# Mutating a nanobody against a halobacterial HTH protein

The target was an HTH iclR-type domain-containing protein from Halobacteria.

Target sequence: MRKSGSWMTIWDDRILEYIRKEDSGSPKQLAESGYVRVSKSHVSRRLRTLAEHGLLTHLGNGVYVITERGEAYLDGELDTGEAGSDASLEADSGNGDGNEG

Starting nanobody, numbered sequentially along the chain: EVQLVESGGGVVQPGGSLRLSCAASGFTLSGYSVYWYRQAAGIERELIATILSNGTIYYVDSVKGRFTISRDNSENTMYLQMNSLRAEDTGLYYCARRDRGGPAAFYWGQGTLVTVSS

Computed backbone of the complex, before any changes:
Amino acid sequence: MRKSGSWMTIWDDRILEYIRKEDSGSPKQLAESGYVRVSKSHVSRRLRTLAEHGLLTHLGNGVYVITERGEAYLDGELDTGEAGSDASLEADSGNGDGNEG
Amino acid sequence: EVQLVESGGGVVQPGGSLRLSCAASGFTLSGYSVYWYRQAAGIERELIATILSNGTIYYVDSVKGRFTISRDNSENTMYLQMNSLRAEDTGLYYCARRDRGGPAAFYWGQGTLVTVSS
């Protein structure tokens, strides 16, 4: 079972799953993939956030690949909400679990 | 047995060049996504360049224009040409292979050390 920190949204799992399967992903590819039902700009923000938390690597030109940490998360081996996570990012409003979509 | 062996690391002055090699055995490089990572002291490994399984090449912004990844299929060897080296390029350089379409399996080399110092 995956152990998702409060900073994560349901779309983050789908983004990571797409990239694991397809080897890479960009906002355009993901918005067109059917894995998400949010805008390209929303996907772009989630990709940056996932990379900031170490689950993806940004290769430039908006292309991302999955990291070992991202694989561990999808396999239920990593808790993205554990102490030492970047908890300061949780102070922003707009942490809208379940309202995106 | 899948093996990846890096070589070509060494000590170089800022602005210098090195070429790293990654010799693969037990699999054919052209069938897989292959990667160069680096690790500076006290930091997690970071991806710097890749040739994806479809042949597409990407670099992270910090190395674009300075580093070139390539592959020689006849020698089953991947290369990283590093030019205009900077002190922040110092680290242990790894090549890696990733399996596609299943639970993650990264296969890592042992690493080769690059030191950029004056």

All structures and changes in binding described here were computed, and none was measured.

1. R100H+G101E, in CDR3, was predicted to bind better and became the parent sequence. R100 had only grazed target K21 and D23, whereas H100 rested against D23. E101 found no lasting partner, losing the glycine's faint contact with target R20, and binder F106 gained packing against target T67. Neither mutation could be credited separately.

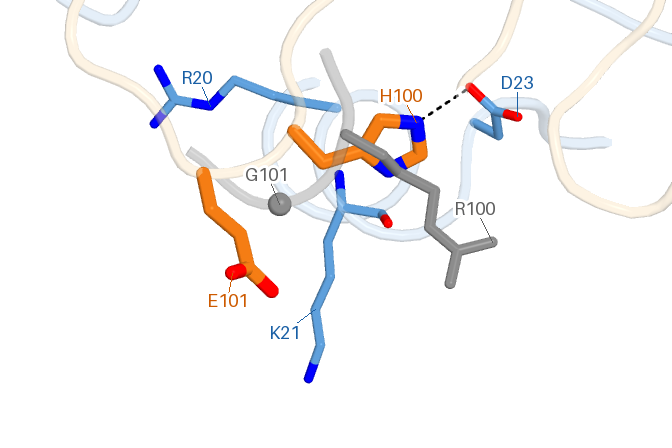
R100H+G101E near target R20, K21 and D23, with old side chains in gray, new ones in orange and target residues in blue. Only one of the repeated predictions is pictured each time, with dashes for its possible hydrogen bonds; the text goes by what most predictions agree on, which may be fewer bonds.

2. F106K was strongly disfavored by the calculation and was dropped. The CDR3 phenylalanine had lain against target T67 and E68, and the lysine mutant could not be placed reliably. Lysine might seem a natural partner for a glutamate, but the result suggested that this spot needed the ring's broad packing surface.

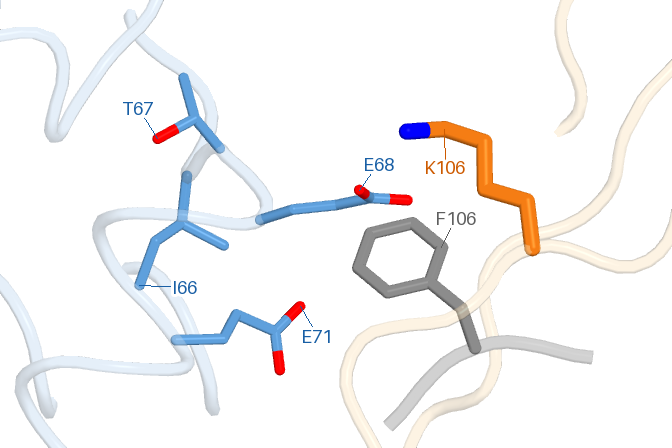
F106K beside target I66, T67, E68 and E71.

3. R98Y, also in CDR3, had a positive predicted effect and was kept. The arginine had formed salt bridges with target D23 and E71. Tyrosine instead packed against both and hydrogen-bonded to E71, while preserving the contact with target I66 and the hydrogen bond to the backbone of target R20. A fitted ring with a polar tip apparently outweighed the lost charge pairing.

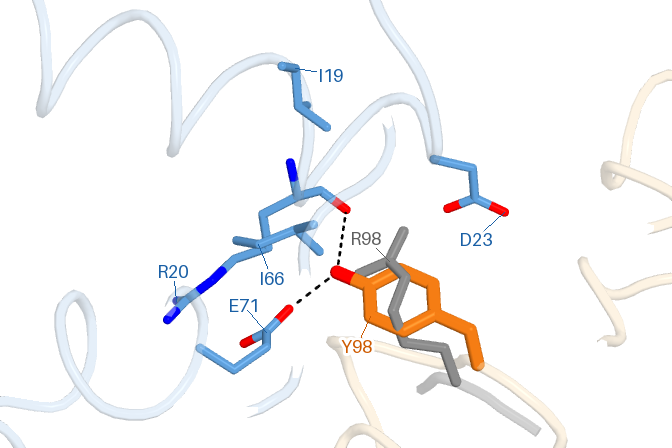
R98Y among target I19, R20, D23, I66 and E71.

4. S33K+F106M was expected to be a much weaker binder and was discarded. No dependable binding mode emerged. In the parent sequence, S33 of CDR1 had hydrogen-bonded to target D23, and F106 had covered target T67 and E68. Lysine may have been too long for the first site, or methionine too flexible for the second.

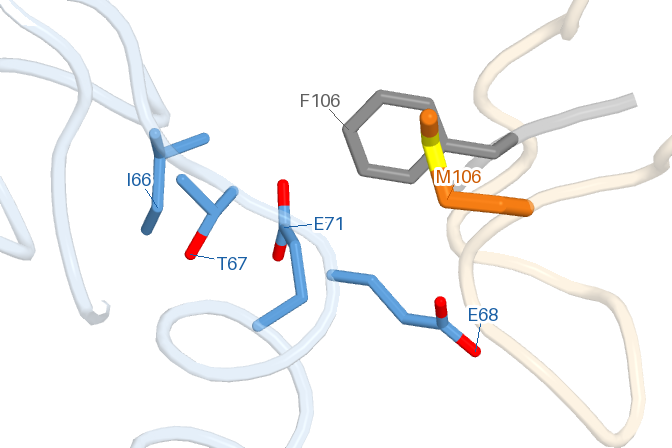
F106M with target I66, T67, E68 and E71.

5. H100G+A105H was favored by the calculation, and both CDR3 mutations were carried forward. Glycine gave up the hold that H100 by then had on target R20 and K21, including a hydrogen bond to the R20 backbone. H105 kept the alanine's packing against target E71 and added hydrogen bonds to target R20, E71 and D75. That polar network plausibly more than repaid the loss, though the mutations were not separated.

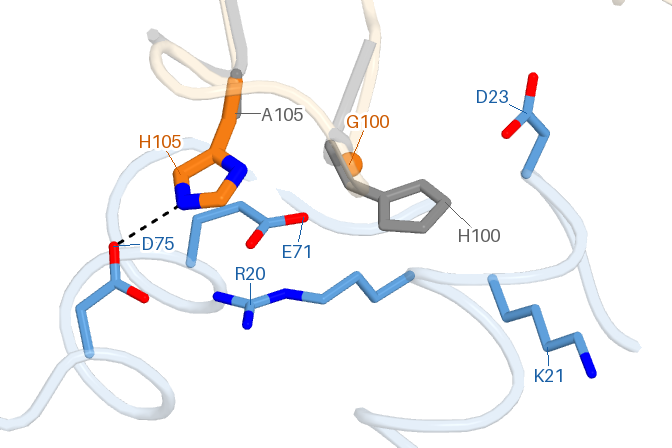
H100G+A105H and target R20, K21, D23, E71 and D75.

6. Y58V+H105Y was predicted to bind far worse, so the parent sequence stood. The mutant had no trustworthy docked position. Valine probably could not reach across target L59 and V63 as the CDR2 tyrosine had, and the longer Y105 may not have fitted the histidine's hydrogen-bonding site. Either could have been responsible.

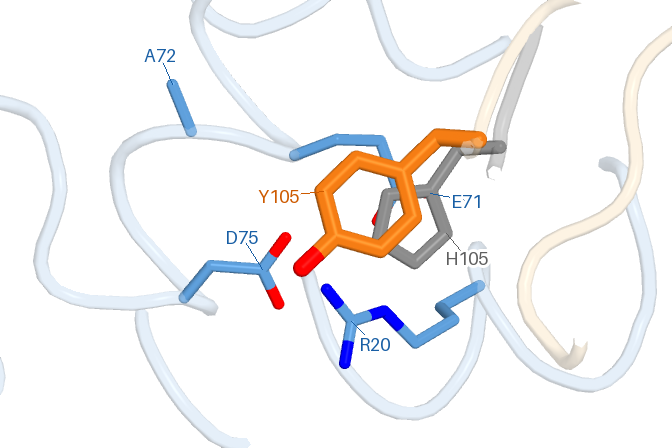
H105Y overlaid on the parent sequence's pose, with target R20, E71, A72 and D75.

7. S53R+T56S, in CDR2, was predicted to be helpful and gave the new parent sequence. Where S53 had hydrogen-bonded to target D23, arginine made a salt bridge with it and also hydrogen-bonded to the backbone of target K21. Binder H105 additionally settled against target D75. Position 56 had no persistent contact before or after, making R53 the likelier, though unproven, source of the gain.

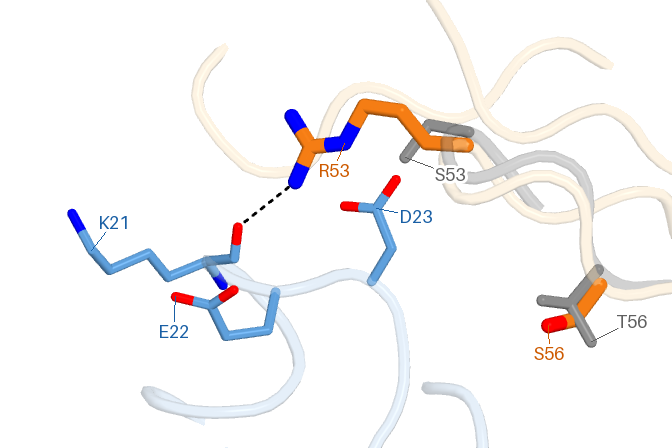
S53R+T56S with target K21, E22 and D23.

8. G100Y+H105A had a large negative predicted effect and was not kept. Y100 made new contacts with target R20 and K21, and A105 still touched target E71, but the histidine's hydrogen bonds to target R20 and D75 were gone. This supported a role for those bonds, although bulk at position 100 may have carried its own cost.

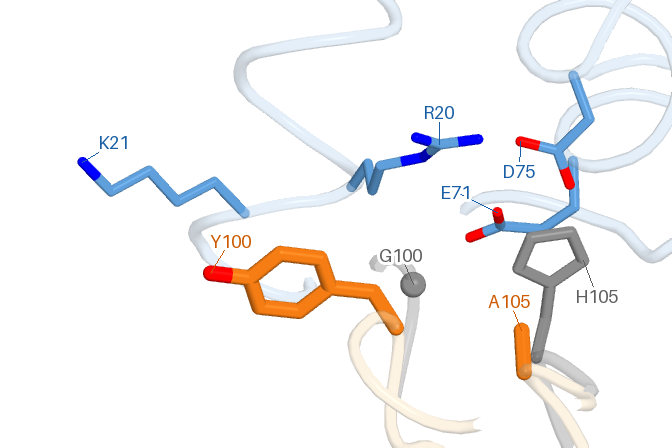
G100Y+H105A near target R20, K21, E71 and D75.

9. L52D+H105F was heavily disfavored by the calculation and was set aside. No convincing complex was obtained. Binder L52 had leaned on target S24, and an aspartate there would bring negative charge near the acidic target loop containing D23. Phenylalanine kept a ring at binder position 105 but lacked the nitrogens through which histidine forms hydrogen bonds.

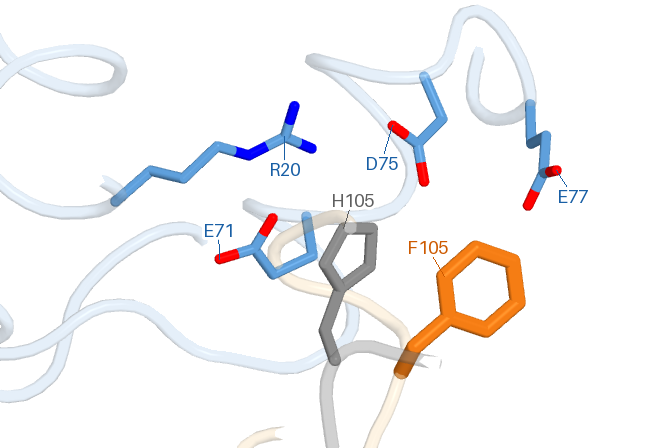
H105F superposed on the parent sequence's pose, with target R20, E71, D75 and E77.

10. Y58F+F106I was predicted to be very harmful and was rejected. Although both mutations were chemically mild, the binder's placement became uncertain. Phenylalanine could in principle have preserved the ring contact with target L59 and V63, so suspicion fell more on the branched isoleucine facing target T67 and E68. A role for the Y58 hydroxyl could not be excluded.

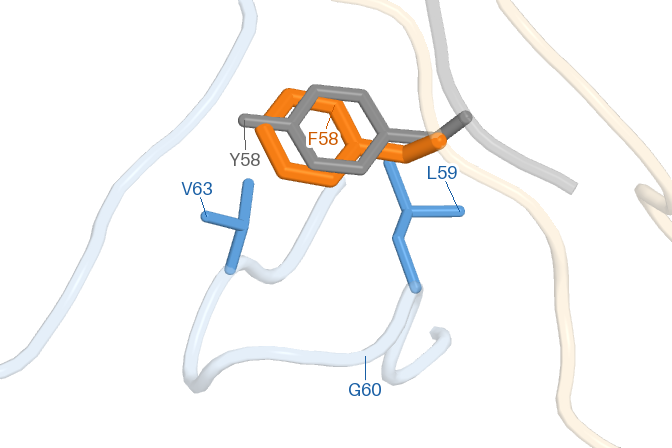
Y58F beside target L59, G60 and V63.

11. Y35R+Y98F was expected to be a weaker binder, leaving the parent sequence unchanged. R35 in CDR1 turned the tyrosine's marginal contacts into a salt bridge with target D23 and packing against target V65. Binder R53 lost its own bridge to D23, however, as if the arginines competed, and S33 lost its packing there. F98 touched target R20 and I66 but could not hydrogen-bond to target E71, and binder H105 lost its bond to target D75.

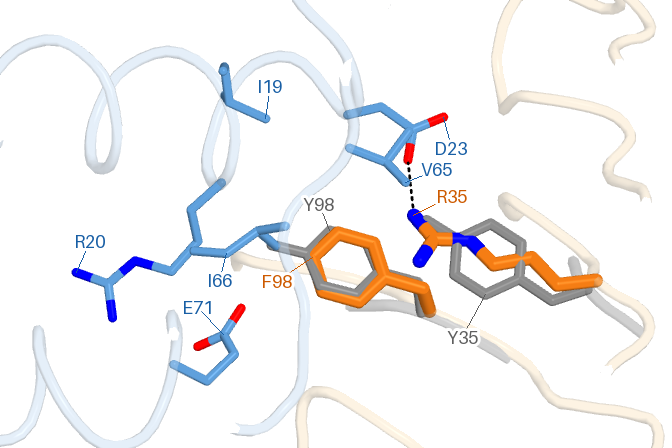
Y35R+Y98F among target I19, R20, D23, V65, I66 and E71.

12. Y35L+Y98L was predicted to bind much worse and went no further. The nanobody sat differently, with L35 against target L59 and L98 against target T57, abandoning the contacts of Y98 with target D23, I66 and E71. Leucines, lacking both ring and hydroxyl, apparently could not hold the original orientation.

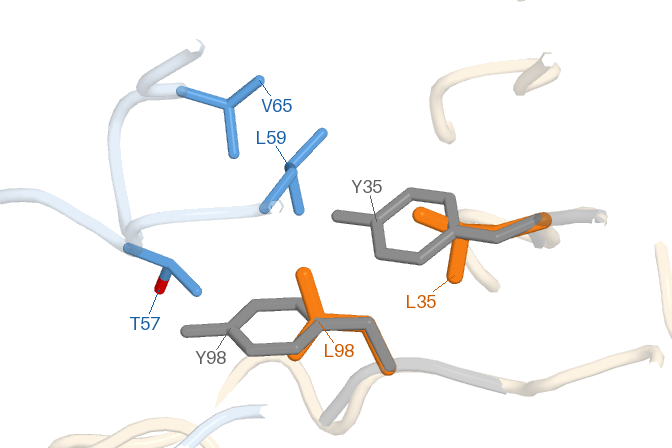
Y35L+Y98L with target T57, L59 and V65, the old binder superposed on the new pose.

13. For Y58L+Y98H the predicted effect was negative, and neither mutation was retained. L58 still met target L59 and V63, while H98 hydrogen-bonded to target D23 and E71 and stayed against target I66. With the same partners engaged, the contacts did not clearly explain the loss, although the smaller side chains may have filled their sites less well.

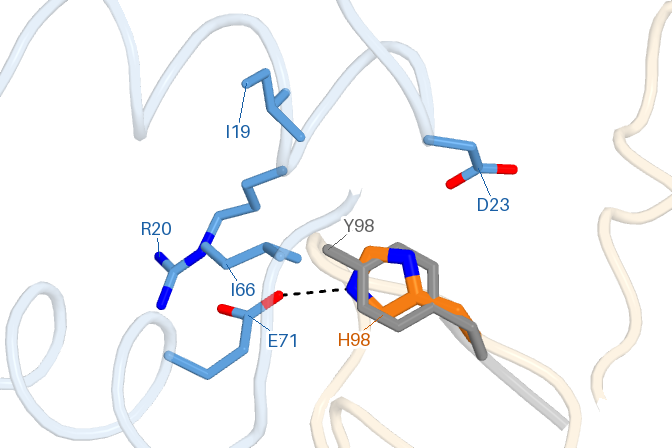
Y98H near target I19, R20, D23, I66 and E71.

14. Y98N was predicted to be severely harmful and was dropped. With the tyrosine gone from between target D23, I66 and E71, the calculation found no reliable binding mode. This single mutation isolated the importance of position 98 and suggested that a short polar side chain could not replace the ring's reach and packing.

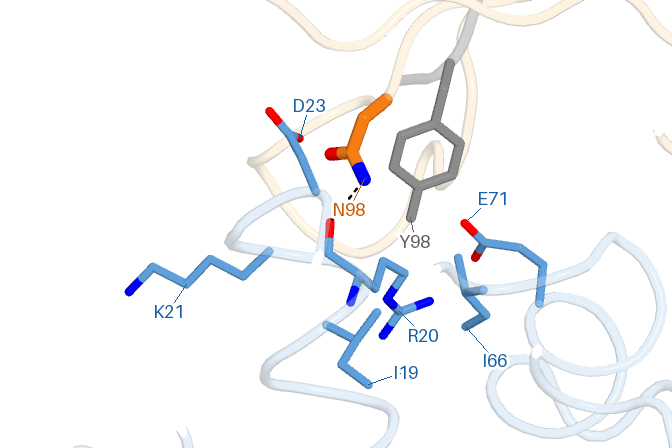
Y98N with target I19, R20, K21, D23, I66 and E71.

15. R53N+F106H was expected to be a far weaker binder and was not adopted. N53 hydrogen-bonded to target D23 but could not form the salt bridge. H106 left target T67 and E68 and merely brushed E71, while binder W108 lost its hydrogen bond to E68. New contacts from binder Y98 and H105 to target R20 evidently did not compensate.

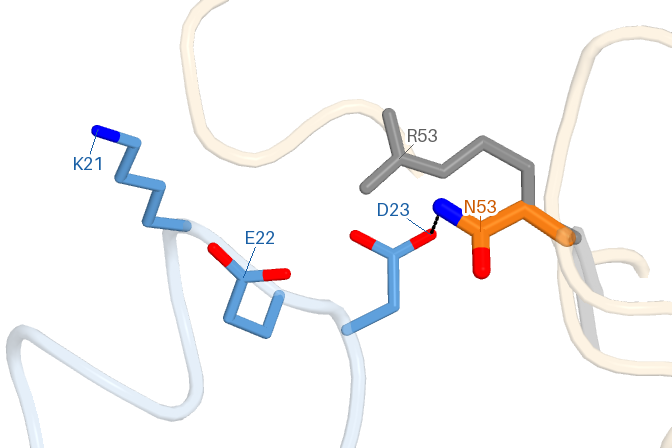
R53N beside target K21, E22 and D23.

16. R53K+E101P was predicted to be harmless but offered no clear gain, so the parent sequence stayed. Lysine only skimmed target D23, losing the arginine's salt bridge and its bond to the backbone of target K21. Proline lay against target R20, where E101 had only grazed K21. The effects may have cancelled, or the salt bridge may have mattered less than it appeared to.

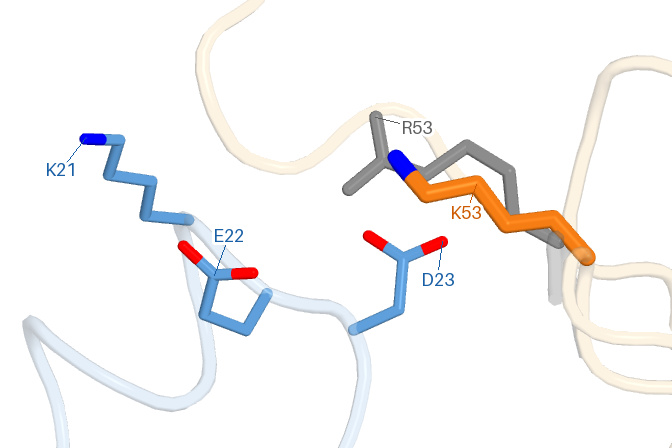
R53K near target K21, E22 and D23.

17. R53F+Y58T was sharply disfavored by the calculation and was discarded. The mutant could not be positioned with any certainty. Phenylalanine offered nothing polar to target D23 or the K21 backbone, and threonine was probably too small to cover target L59 and V63. Their shares of the loss could not be distinguished.

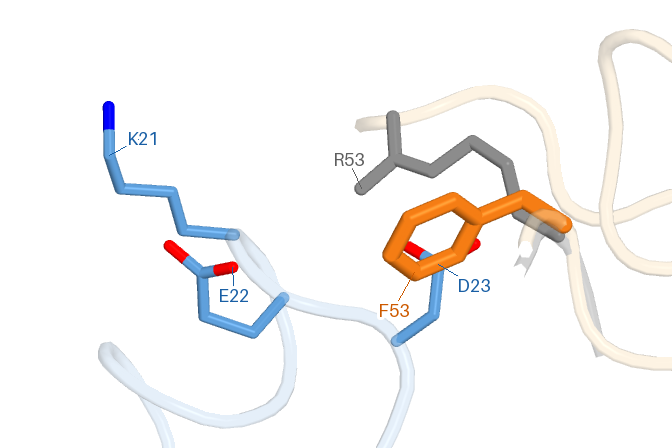
R53F overlaid on the parent sequence's pose, with target K21, E22 and D23.

The best design was mutant 7, carrying S53R+T56S+R98Y+R100G+G101E+A105H relative to the start. It was predicted to bind far better than the starting nanobody, and its interface was modelled with confidence.

Final sequence: EVQLVESGGGVVQPGGSLRLSCAASGFTLSGYSVYWYRQAAGIERELIATILRNGSIYYVDSVKGRFTISRDNSENTMYLQMNSLRAEDTGLYYCARYDGEGPAHFYWGQGTLVTVSS

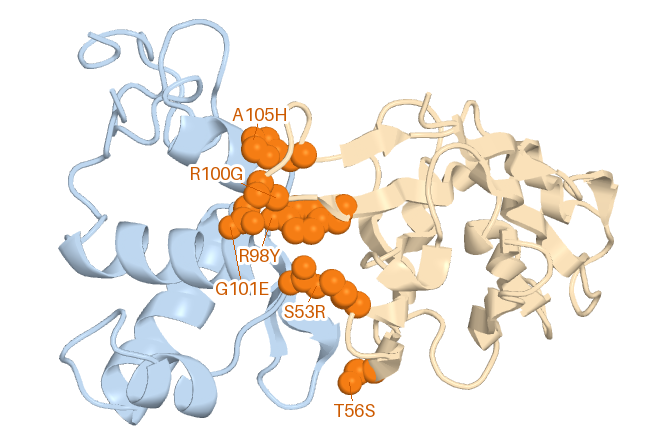
The whole final complex, with the target in pale blue, the binder in pale orange and side chains that differ from the start as orange spheres.

Against this target, the predictions favored a CDR3 built around Y98, H105 and F106. Position 98 did best with a hydroxyl-bearing ring that packed among target D23, I66 and E71 and hydrogen-bonded to E71. Position 105 suited a histidine linking target R20 and D75, and position 106 a phenylalanine over target T67 and E68, with framework W108 also engaging E68. Binder Y58, L47 and T50 covered the largely nonpolar target patch of T57, L59 and V63. The target loop at D23 and S24 was met by binder S33, L52 and R53, although lysine at 53 was tolerated alongside E101P.

The predictions disfavored every replacement tried for Y98, H105, F106 or Y58, though only Y98N and F106K were tested alone. They also gave no general reward for adding positive charge near the target's acidic residues: fitted rings and well-placed hydrogen bonds appeared to count for more.